# Fitting a helical minibinder to a prolyl isomerase

How can a small helical protein cover a surface that mixes oily side chains, acidic groups and exposed loop backbone? It must fit the nonpolar patches while offering partners to the polar groups it shields from water. That is the problem posed by this site on a peptidyl-prolyl cis-trans isomerase from Thioalkalivibrio.

The target sequence, possibly one domain of the protein: MTTIGEGSRVMLHYRLVLEQGFVADSSGDEPLEFVLGDGTLEPGLERHLIGLEAGTRKDIAIAPGTVFPFAVKAAVQVLDRSAFPSDMPLEPGMIYEFNTPAGDAVPGRIQAVEGDGVTVDFNHPLAGQPFTFEVEIVSVEPAADFDNAGMEGEG

The starting binder, 88 residues long: GLTEEEFKEIMEDQRKYLKEKAKELIERFKKGEDVVDILMNFFSLESEFLKMLPQEEYTKKEMKKLRHMGKNVLWEEYHKFILELDKQ

Predicted starting complex, target first:
Amino acid sequence: MTTIGEGSRVMLHYRLVLEQGFVADSSGDEPLEFVLGDGTLEPGLERHLIGLEAGTRKDIAIAPGTVFPFAVKAAVQVLDRSAFPSDMPLEPGMIYEFNTPAGDAVPGRIQAVEGDGVTVDFNHPLAGQPFTFEVEIVSVEPAADFDNAGMEGEG
Amino acid sequence: GLTEEEFKEIMEDQRKYLKEKAKELIERFKKGEDVVDILMNFFSLESEFLKMLPQEEYTKKEMKKLRHMGKNVLWEEYHKFILELDKQ
């Protein structure tokens, strides 16, 4: 039984899922193949893979601030209400999608609406949030230098 | 195909490129650009990075690794930028 360790080549599916079921990130349609430590997967997530073996399906609860940093206050900005459509209701907790210059939609969480001021949190959606790291381990190969080297004991 | 050593070098070059782009945004902030505009441009970096990667030069697995590395680097650089803002 080969289990995941330092330098293992791993093929897996994953999803990062918020409490309400929103999928914030995933491996997509095809499994992600990488070597632990090569920079492909977030290191804080990689640590949870140690000891797992092929065929494992696991839902791992991730506490706030343990993988992604806690929300940073400077990413919370107060915008004028006029920056939003005048007929759109804005409520705390609402996620509003801002258009970037490149044409992408970026979520900002409404924290407060007070008079003409709208407080928006532009931190990463997972920053300061609990989430589930859902994994399915497809294959595990040991580090190339260890696969069949003559590690023989006398006994 | 690329050797693993060649791909590792490409990964490092792309990491450096992304860090340089993040530094450019910090400089624009220092020159007085609006913080929200800078934040929007920061979030644009991921999609711009992905659009510039030539699919024909990489395997699907290599492209996927580049995509995930890019997300990790940009989140790391974004956090550093926000911490610098917090010092203001």
């Amino acid at each position: 039984m080969t289990t995941i360790g330092e330098g293992s080549r791993v093929m897996l599916h994953y999803r990062l899922v918020l409490e309400q079921g929103f999928v914030a990130d995933s491996s997509g349609d095809e499994p992600l193949e990488f070597v632990l430590g090569d920079g492909t997967l977030e290191p804080g997530l990689e640590r949870h893979l140690i000891g797992l073996e092929a065929g494992t399906r696991k839902d791992i609860a991730i506490a706030p601030g343990t993988v992604f940093p806690f929300a940073v206050k400077a990413a919370v900005q107060v915008l004028d209400r006029s920056a939003f459509p005048s007929d759109m209701p804005l409520e705390p907790g609402m996620i509003y999608e801002f258009n970037t210059p490149a044409g992408d939609a970026v979520p900002g969480r409404i924290q407060a609406v007070e008079g003409d001021g709208v407080t928006v949190d532009f931190n990463h959606p997972l920053a300061g949030q609990p989430f589930t790291f859902e994994v399915e381990i497809v294959s595990v190969e040991p580090a190339a230098d260890f696969d069949n080297a003559g590690m023989e004991g006398e006994g | 195909g690329l050797t693993e050593e060649e791909f590792k070098e490409i990964m490092e070059d792309q990491r450096k490129y992304l860090k340089e782009k993040a530094k450019e945004l910090i400089e624009r902030f220092k020159k007085g650009e609006d913080v929200v505009d800078i934040l929007m441009n920061f979030f644009s970096l991921e999609s711009e990075f992905l659009k510039m990667l030539p699919q024909e030069e990489y395997t699907k697995k290599e492209m996927k690794k580049l995509r995930h590395m890019g997300k990790n680097v940009l989140w790391e650089e974004y956090h550093k930028f926000i911490l610098e803002l917090d010092k203001q």

All structures here are models, so every effect on binding is computed rather than measured.

The binder meets the target mainly through helices 2 and 3. Each mutant is made from, and compared with, the parent sequence, meaning the best design so far. Residues belong to the binder unless marked as the target's.

## 1. Phe43→Leu

What does Phe43→Leu do in helix 2? It is expected to enhance affinity greatly. Phenylalanine rests against target Val106, whereas leucine reaches both Val106 and Phe122 of the target. Neighboring contacts shift too, and Ser44 loses its hydrogen bond to target Thr100. The smaller, more flexible side chain may let the helix settle better. Leu43 is carried forward.

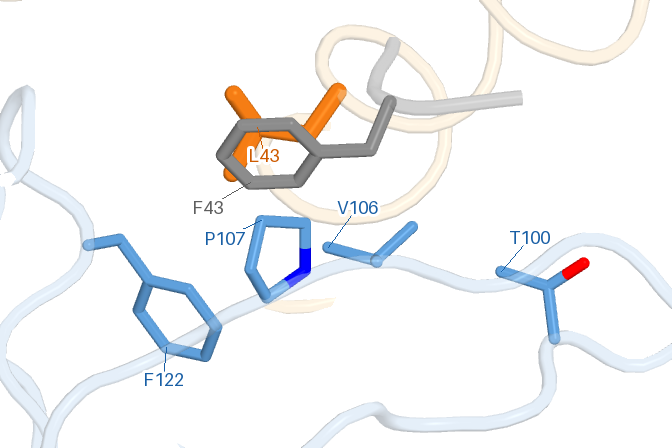
Phe43→Leu, with the old side chain gray, the new one orange, and target residues including Val106 and Phe122 blue. These views use one predicted model apiece and draw its polar contacts as dashes; the text goes by what most predictions agree on, which may be fewer bonds.

## 2. Asn72→Ser

How does Asn72→Ser in helix 3 fare? Computed binding goes down. Asparagine hydrogen-bonds to the backbone of target Gly39 and Thr40 and lies against target Glu42. Serine only grazes this loop, probably because it is too short. Asn72 stays.

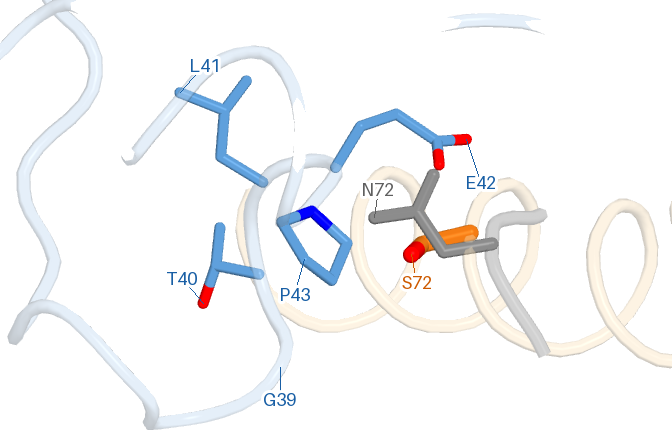
Asn72→Ser beside target Gly39, Thr40 and Glu42.

## 3. Met40→Arg and His68→Arg

What follows from combining Met40→Arg and His68→Arg? The mutant is expected to be a much weaker binder and is dropped. In helix 2, Arg40 gives up methionine's packing against target Phe98 and Phe122. In helix 3, Arg68 adds salt bridges to target Asp25 and Glu42. The lost nonpolar packing may outweigh those gains, but this mutant alone cannot separate the two substitutions.

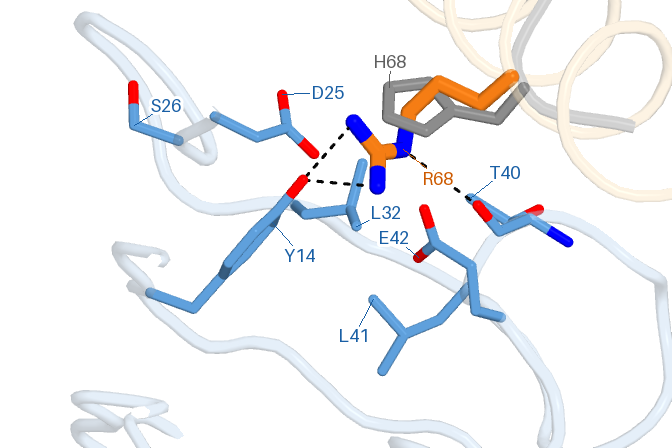
His68→Arg among target Tyr14, Asp25, Thr40 and Glu42.

## 4. Met40→Phe and Asp86→Gln

Where does Met40→Phe with Asp86→Gln leave the design? It comes out behind in the prediction. Phe40 still touches target Phe122 but trades target Phe98 for Val106. At the end of helix 3, Gln86 keeps target Val72 but loses aspartate's packing and backbone hydrogen bond with target Ala74. Either substitution could be responsible, and neither is kept.

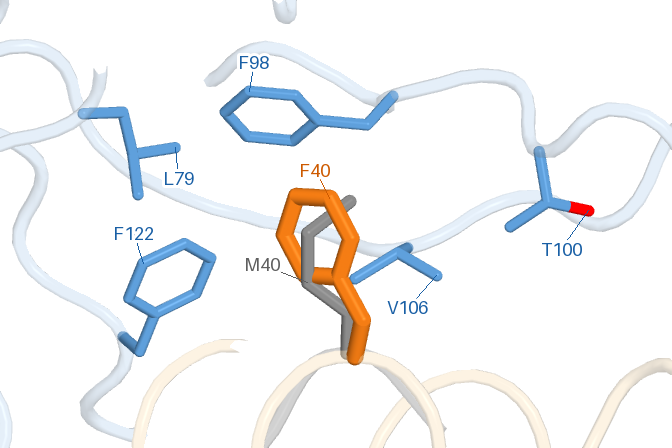
Met40→Phe near target Phe98, Val106 and Phe122.

## 5. Met69→His and Tyr78→Leu

What happens when helix 3 takes Met69→His and Tyr78→Leu? Computed binding falls sharply, so the parent sequence stands. His69 sits more closely against target Gly39 and Thr40 than methionine does. Leu78, however, has no hydroxyl to replace tyrosine's hydrogen bond to the backbone of target Phe122, and makes no lasting contact. That loss is a plausible cause, though it is not isolated.

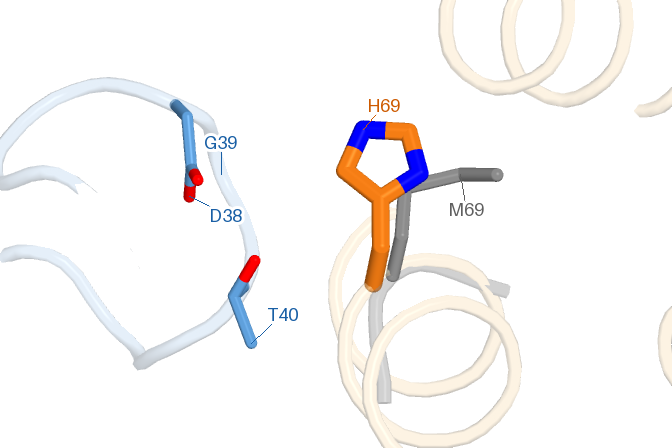
Met69→His beside target Asp38, Gly39 and Thr40.

## 6. Trp75→Tyr

What does the aromatic exchange Trp75→Tyr do? It is expected to reduce affinity greatly. From helix 3, tryptophan spans target Asn123, His124 and Pro125. Tyrosine keeps only His124 of these and picks up target Phe68, suggesting that covering this loop takes the broader double ring. Trp75 remains.

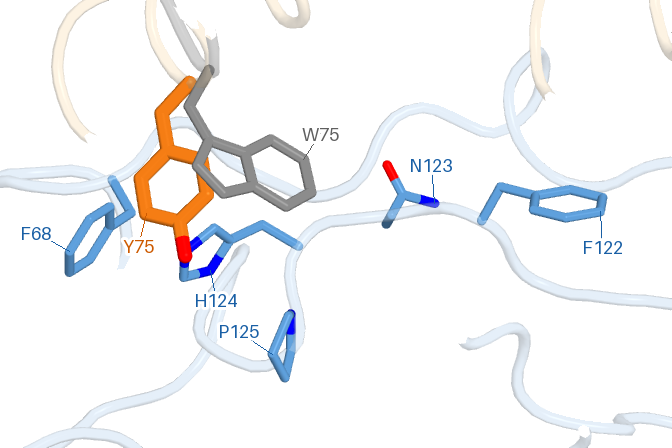
Trp75→Tyr with target Phe68, Asn123, His124 and Pro125.

## 7. Leu85→Phe

How does the end of helix 3 respond to Leu85→Phe? The mutant comes out far behind in the prediction and is set aside. Both side chains touch target Ala74, while neighboring Asp86 loses its hydrogen bond to that residue's backbone. The ring may disturb the local fit, but the contacts do not clearly explain so large an effect.

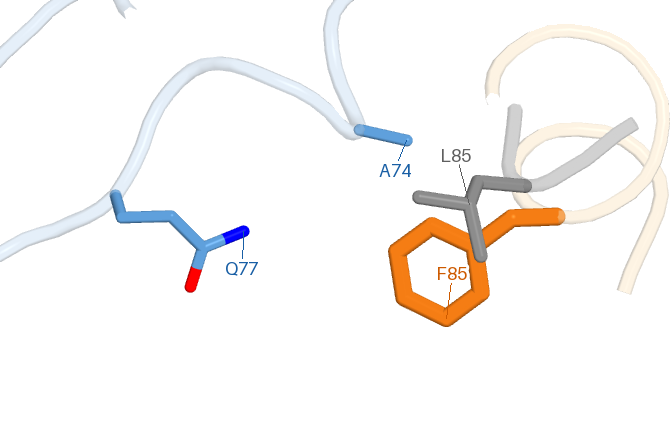
Leu85→Phe near target Ala74 and Gln77.

## 8. Asp86→Ile

What is the effect of Asp86→Ile? Computed binding drops steeply, and the substitution is discarded. Aspartate lies against target Val72 and Ala74 and hydrogen-bonds to the latter's backbone. Isoleucine cannot be placed reliably in the model, so its contacts are unknown. A branched, nonpolar side chain may be ill suited to this helix end.

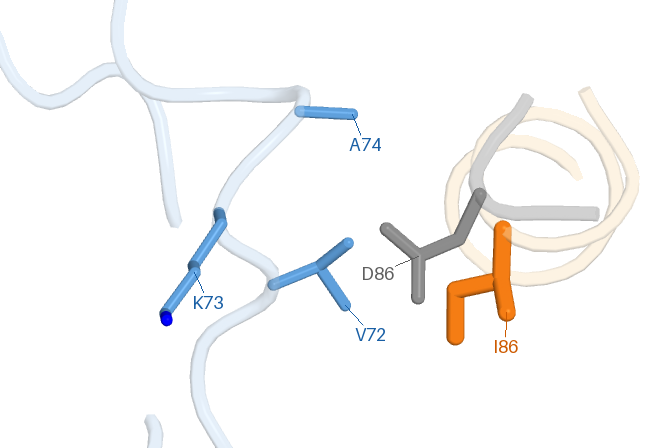
Asp86→Ile beside target Val72, Lys73 and Ala74.

## 9. His68→Arg

What does His68→Arg do alone? It is expected to enhance affinity. Arginine preserves histidine's packing against target Leu32 and Thr40. It adds salt bridges to target Asp25 and Glu42, plus hydrogen bonds to target Tyr14 and the Thr40 backbone. A long, positive side chain appears to suit this acidic patch, which points to Met40→Arg as the liability in mutant 3. Arg68 joins the parent sequence.

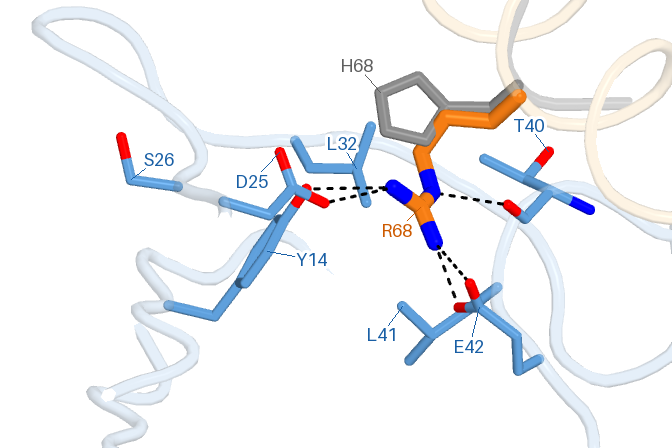
His68→Arg with target Tyr14, Asp25, Leu32, Thr40 and Glu42.

## 10. Ile82→Ala

What comes of Ile82→Ala in helix 3? The mutant is expected to be a weaker binder. Isoleucine covers target Val72 and Ala75, while alanine reaches only the former. Tyr78 moves against target Ala75 and Asp86 gains contacts with target Lys73, but these apparently do not replace the missing bulk. Ile82 is retained.

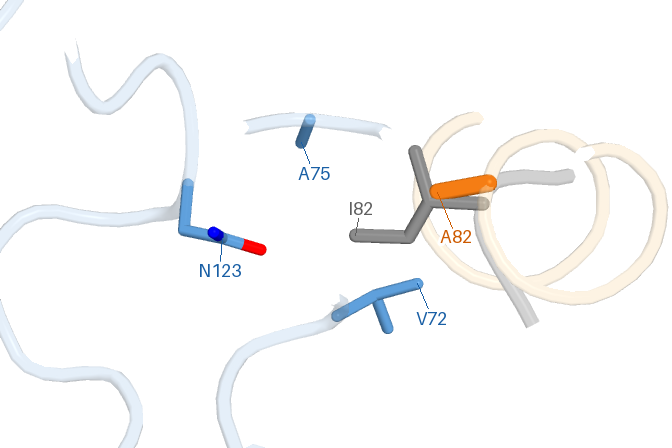
Ile82→Ala near target Val72, Ala75 and Asn123.

## 11. Ala22→Gly and Asp86→Glu

How do Ala22→Gly and Asp86→Glu fare together? They come out ahead in the prediction, and both are carried forward. Position 22, in helix 1, has no stable target contact before or after. Glu86 keeps the negative charge and still touches target Ala74, but loses the backbone hydrogen bond and target Val72. In helix 2, Val36 gains contact with target Phe122 as Leu43 loses it. These shifts do not readily explain the gain, and neither substitution can be credited alone.

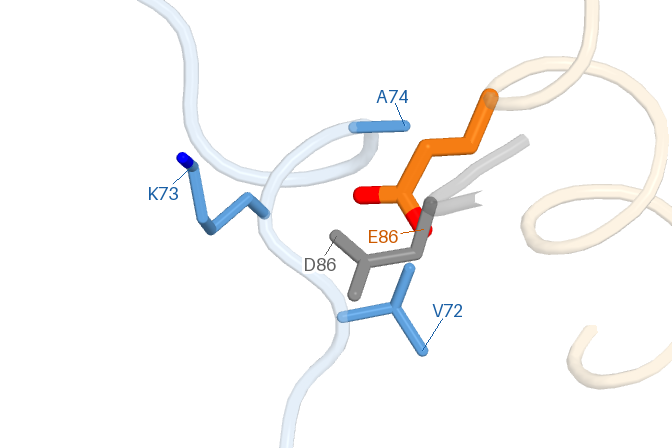
Asp86→Glu beside target Val72, Lys73 and Ala74.

## 12. Gly70→Ala

What does adding a methyl group through Gly70→Ala do? Computed binding goes down sharply. Neither residue engages the target from this position in helix 3, yet contacts elsewhere rearrange: Val36 leaves target Phe122, and Leu39 leaves target Ala75. The methyl may alter how the binder's helices fit together, although the contacts do not establish that. Gly70 stays.

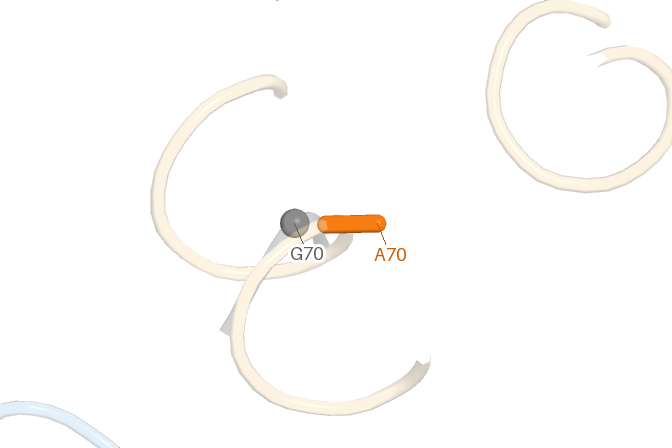
Gly70→Ala, with no target residue near enough to be drawn.

## 13. Leu43→Phe

What does the reversal Leu43→Phe do in the current parent sequence? It is expected to reduce affinity greatly, so leucine is kept. Both residues touch target Val106, but with phenylalanine, Val36 loses target Phe122 and Leu39 loses target Ala75. Leucine's advantage therefore seems to lie in the overall seating of helix 2 more than in any contact of its own.

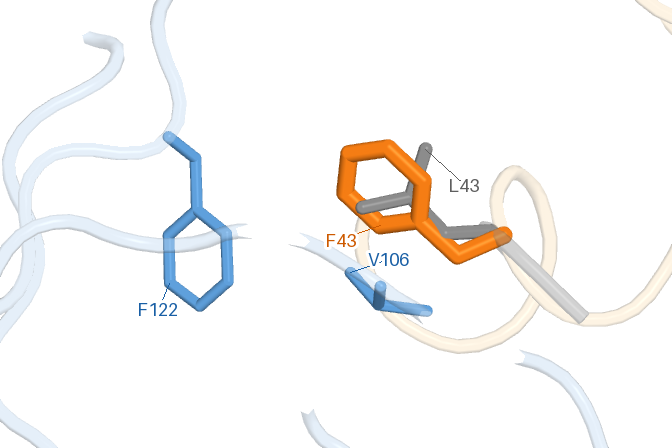
Leu43→Phe next to target Val106 and Phe122.

## 14. Met40→Trp and Glu86→Arg

What results from Met40→Trp with Glu86→Arg? The mutant is expected to be a far weaker binder and is not kept. Trp40 holds on to target Phe98 but exchanges target Phe122 for Thr100. Arg86 still touches target Ala74, now with the opposite charge. Excess bulk, charge reversal or both could account for the result.

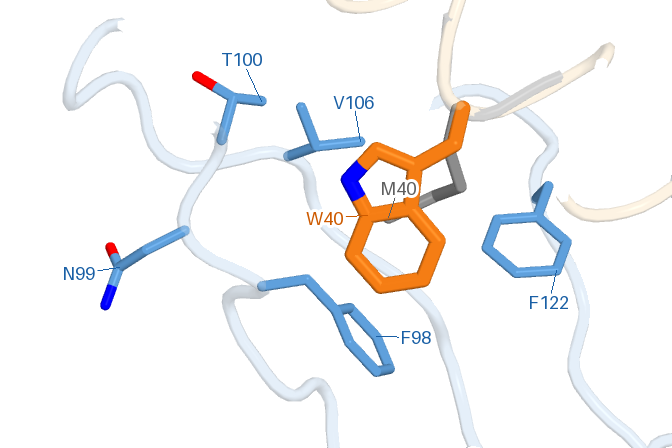
Met40→Trp among target Phe98, Thr100 and Phe122.

## 15. Glu48→Arg

How does Glu48→Arg in helix 2 fare? It comes out far behind in the prediction. Glutamate only brushes target Ala102, whereas arginine forms a salt bridge with target Asp104. Meanwhile, Val35 loses target Gln77 and Val36 loses target Phe122, with Leu39 and Leu43 taking over those partners. The new salt bridge may come at the cost of shifting the helix. Glu48 remains.

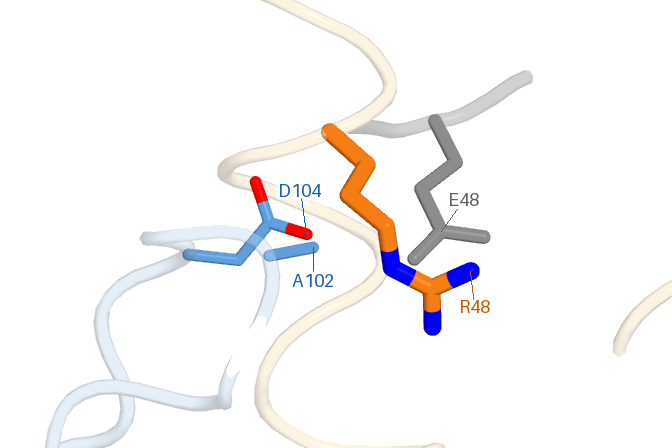
Glu48→Arg near target Ala102 and Asp104.

## 16. Trp75→Phe and Tyr78→Glu

What do Trp75→Phe and Tyr78→Glu do together? Computed binding falls steeply, leaving the parent sequence unchanged. Phe75 finds new partners, including target Phe68 and Pro69, but leaves target Pro107, Asn123 and Pro125. Glu78 loses tyrosine's packing and backbone hydrogen bond with target Phe122. Both substitutions loosen contact with the same loop, so both may contribute.

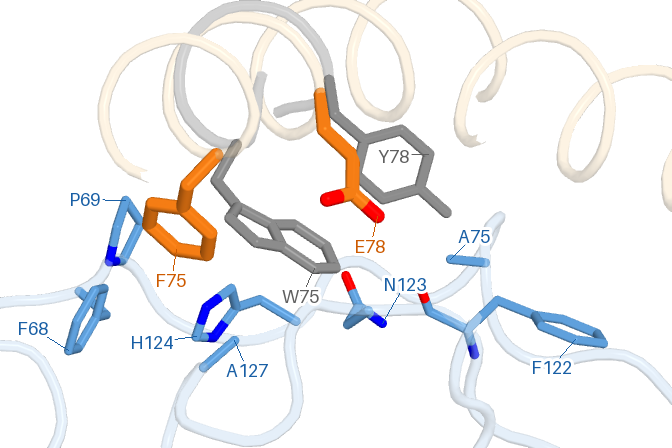
Trp75→Phe and Tyr78→Glu with target Phe68, Pro69, Phe122, Asn123 and His124.

## 17. Arg68→His

What does the reversal Arg68→His do? Computed binding is about the same, and arginine stays. Histidine lacks the salt bridges to target Asp25 and Glu42, but here it hydrogen-bonds to target Tyr14 and nestles against target Tyr14, Leu32 and Thr40. These contacts may compensate, suggesting that arginine's earlier advantage depends on the surrounding sequence.

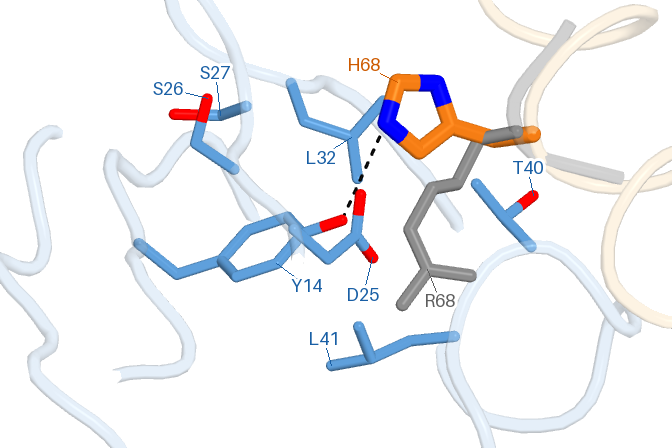
Arg68→His among target Tyr14, Asp25, Leu32 and Thr40.

## The final design and what the target favors

The best design overall is mutant 11, which carries Ala22→Gly, Phe43→Leu, His68→Arg and Asp86→Glu. It is expected to be a much stronger binder than the starting design, and its interface is modeled with confidence.

Its sequence: GLTEEEFKEIMEDQRKYLKEKGKELIERFKKGEDVVDILMNFLSLESEFLKMLPQEEYTKKEMKKLRRMGKNVLWEEYHKFILELEKQ

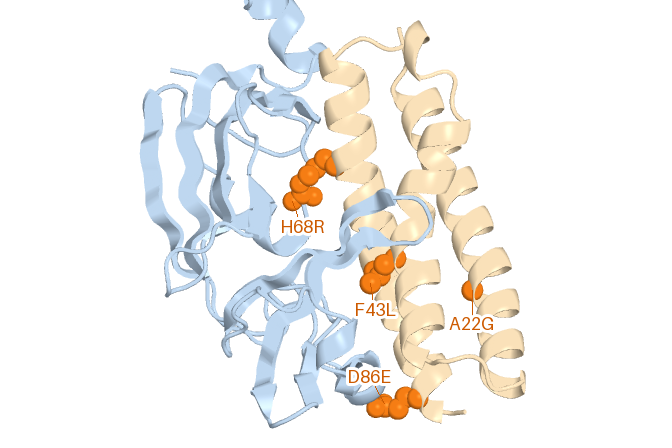
The final complex, with the target pale blue, the binder pale orange, and side chains that differ from the start as orange spheres.

On helix 2, the predictions favor medium-sized, flexible, nonpolar side chains, with Met40 and Leu43 joining Val36 and Leu39 on the patch around target Phe98, Val106 and Phe122. On helix 3, they favor arginine or histidine at 68 near target Tyr14, Asn72 and Tyr78 for hydrogen bonds to loop backbone, the broad ring of Trp75, and the nonpolar bulk of Ile82. The leading designs all have an acidic residue at 86.

The predictions argue against phenylalanine at 43 or 85, smaller side chains at 72, 75 or 82, isoleucine at 86, and arginine at 48 despite its salt bridge. They also disfavor alanine in place of Gly70, which makes no direct contact. Met40 and Tyr78 appear best left alone, although that advice rests on paired substitutions.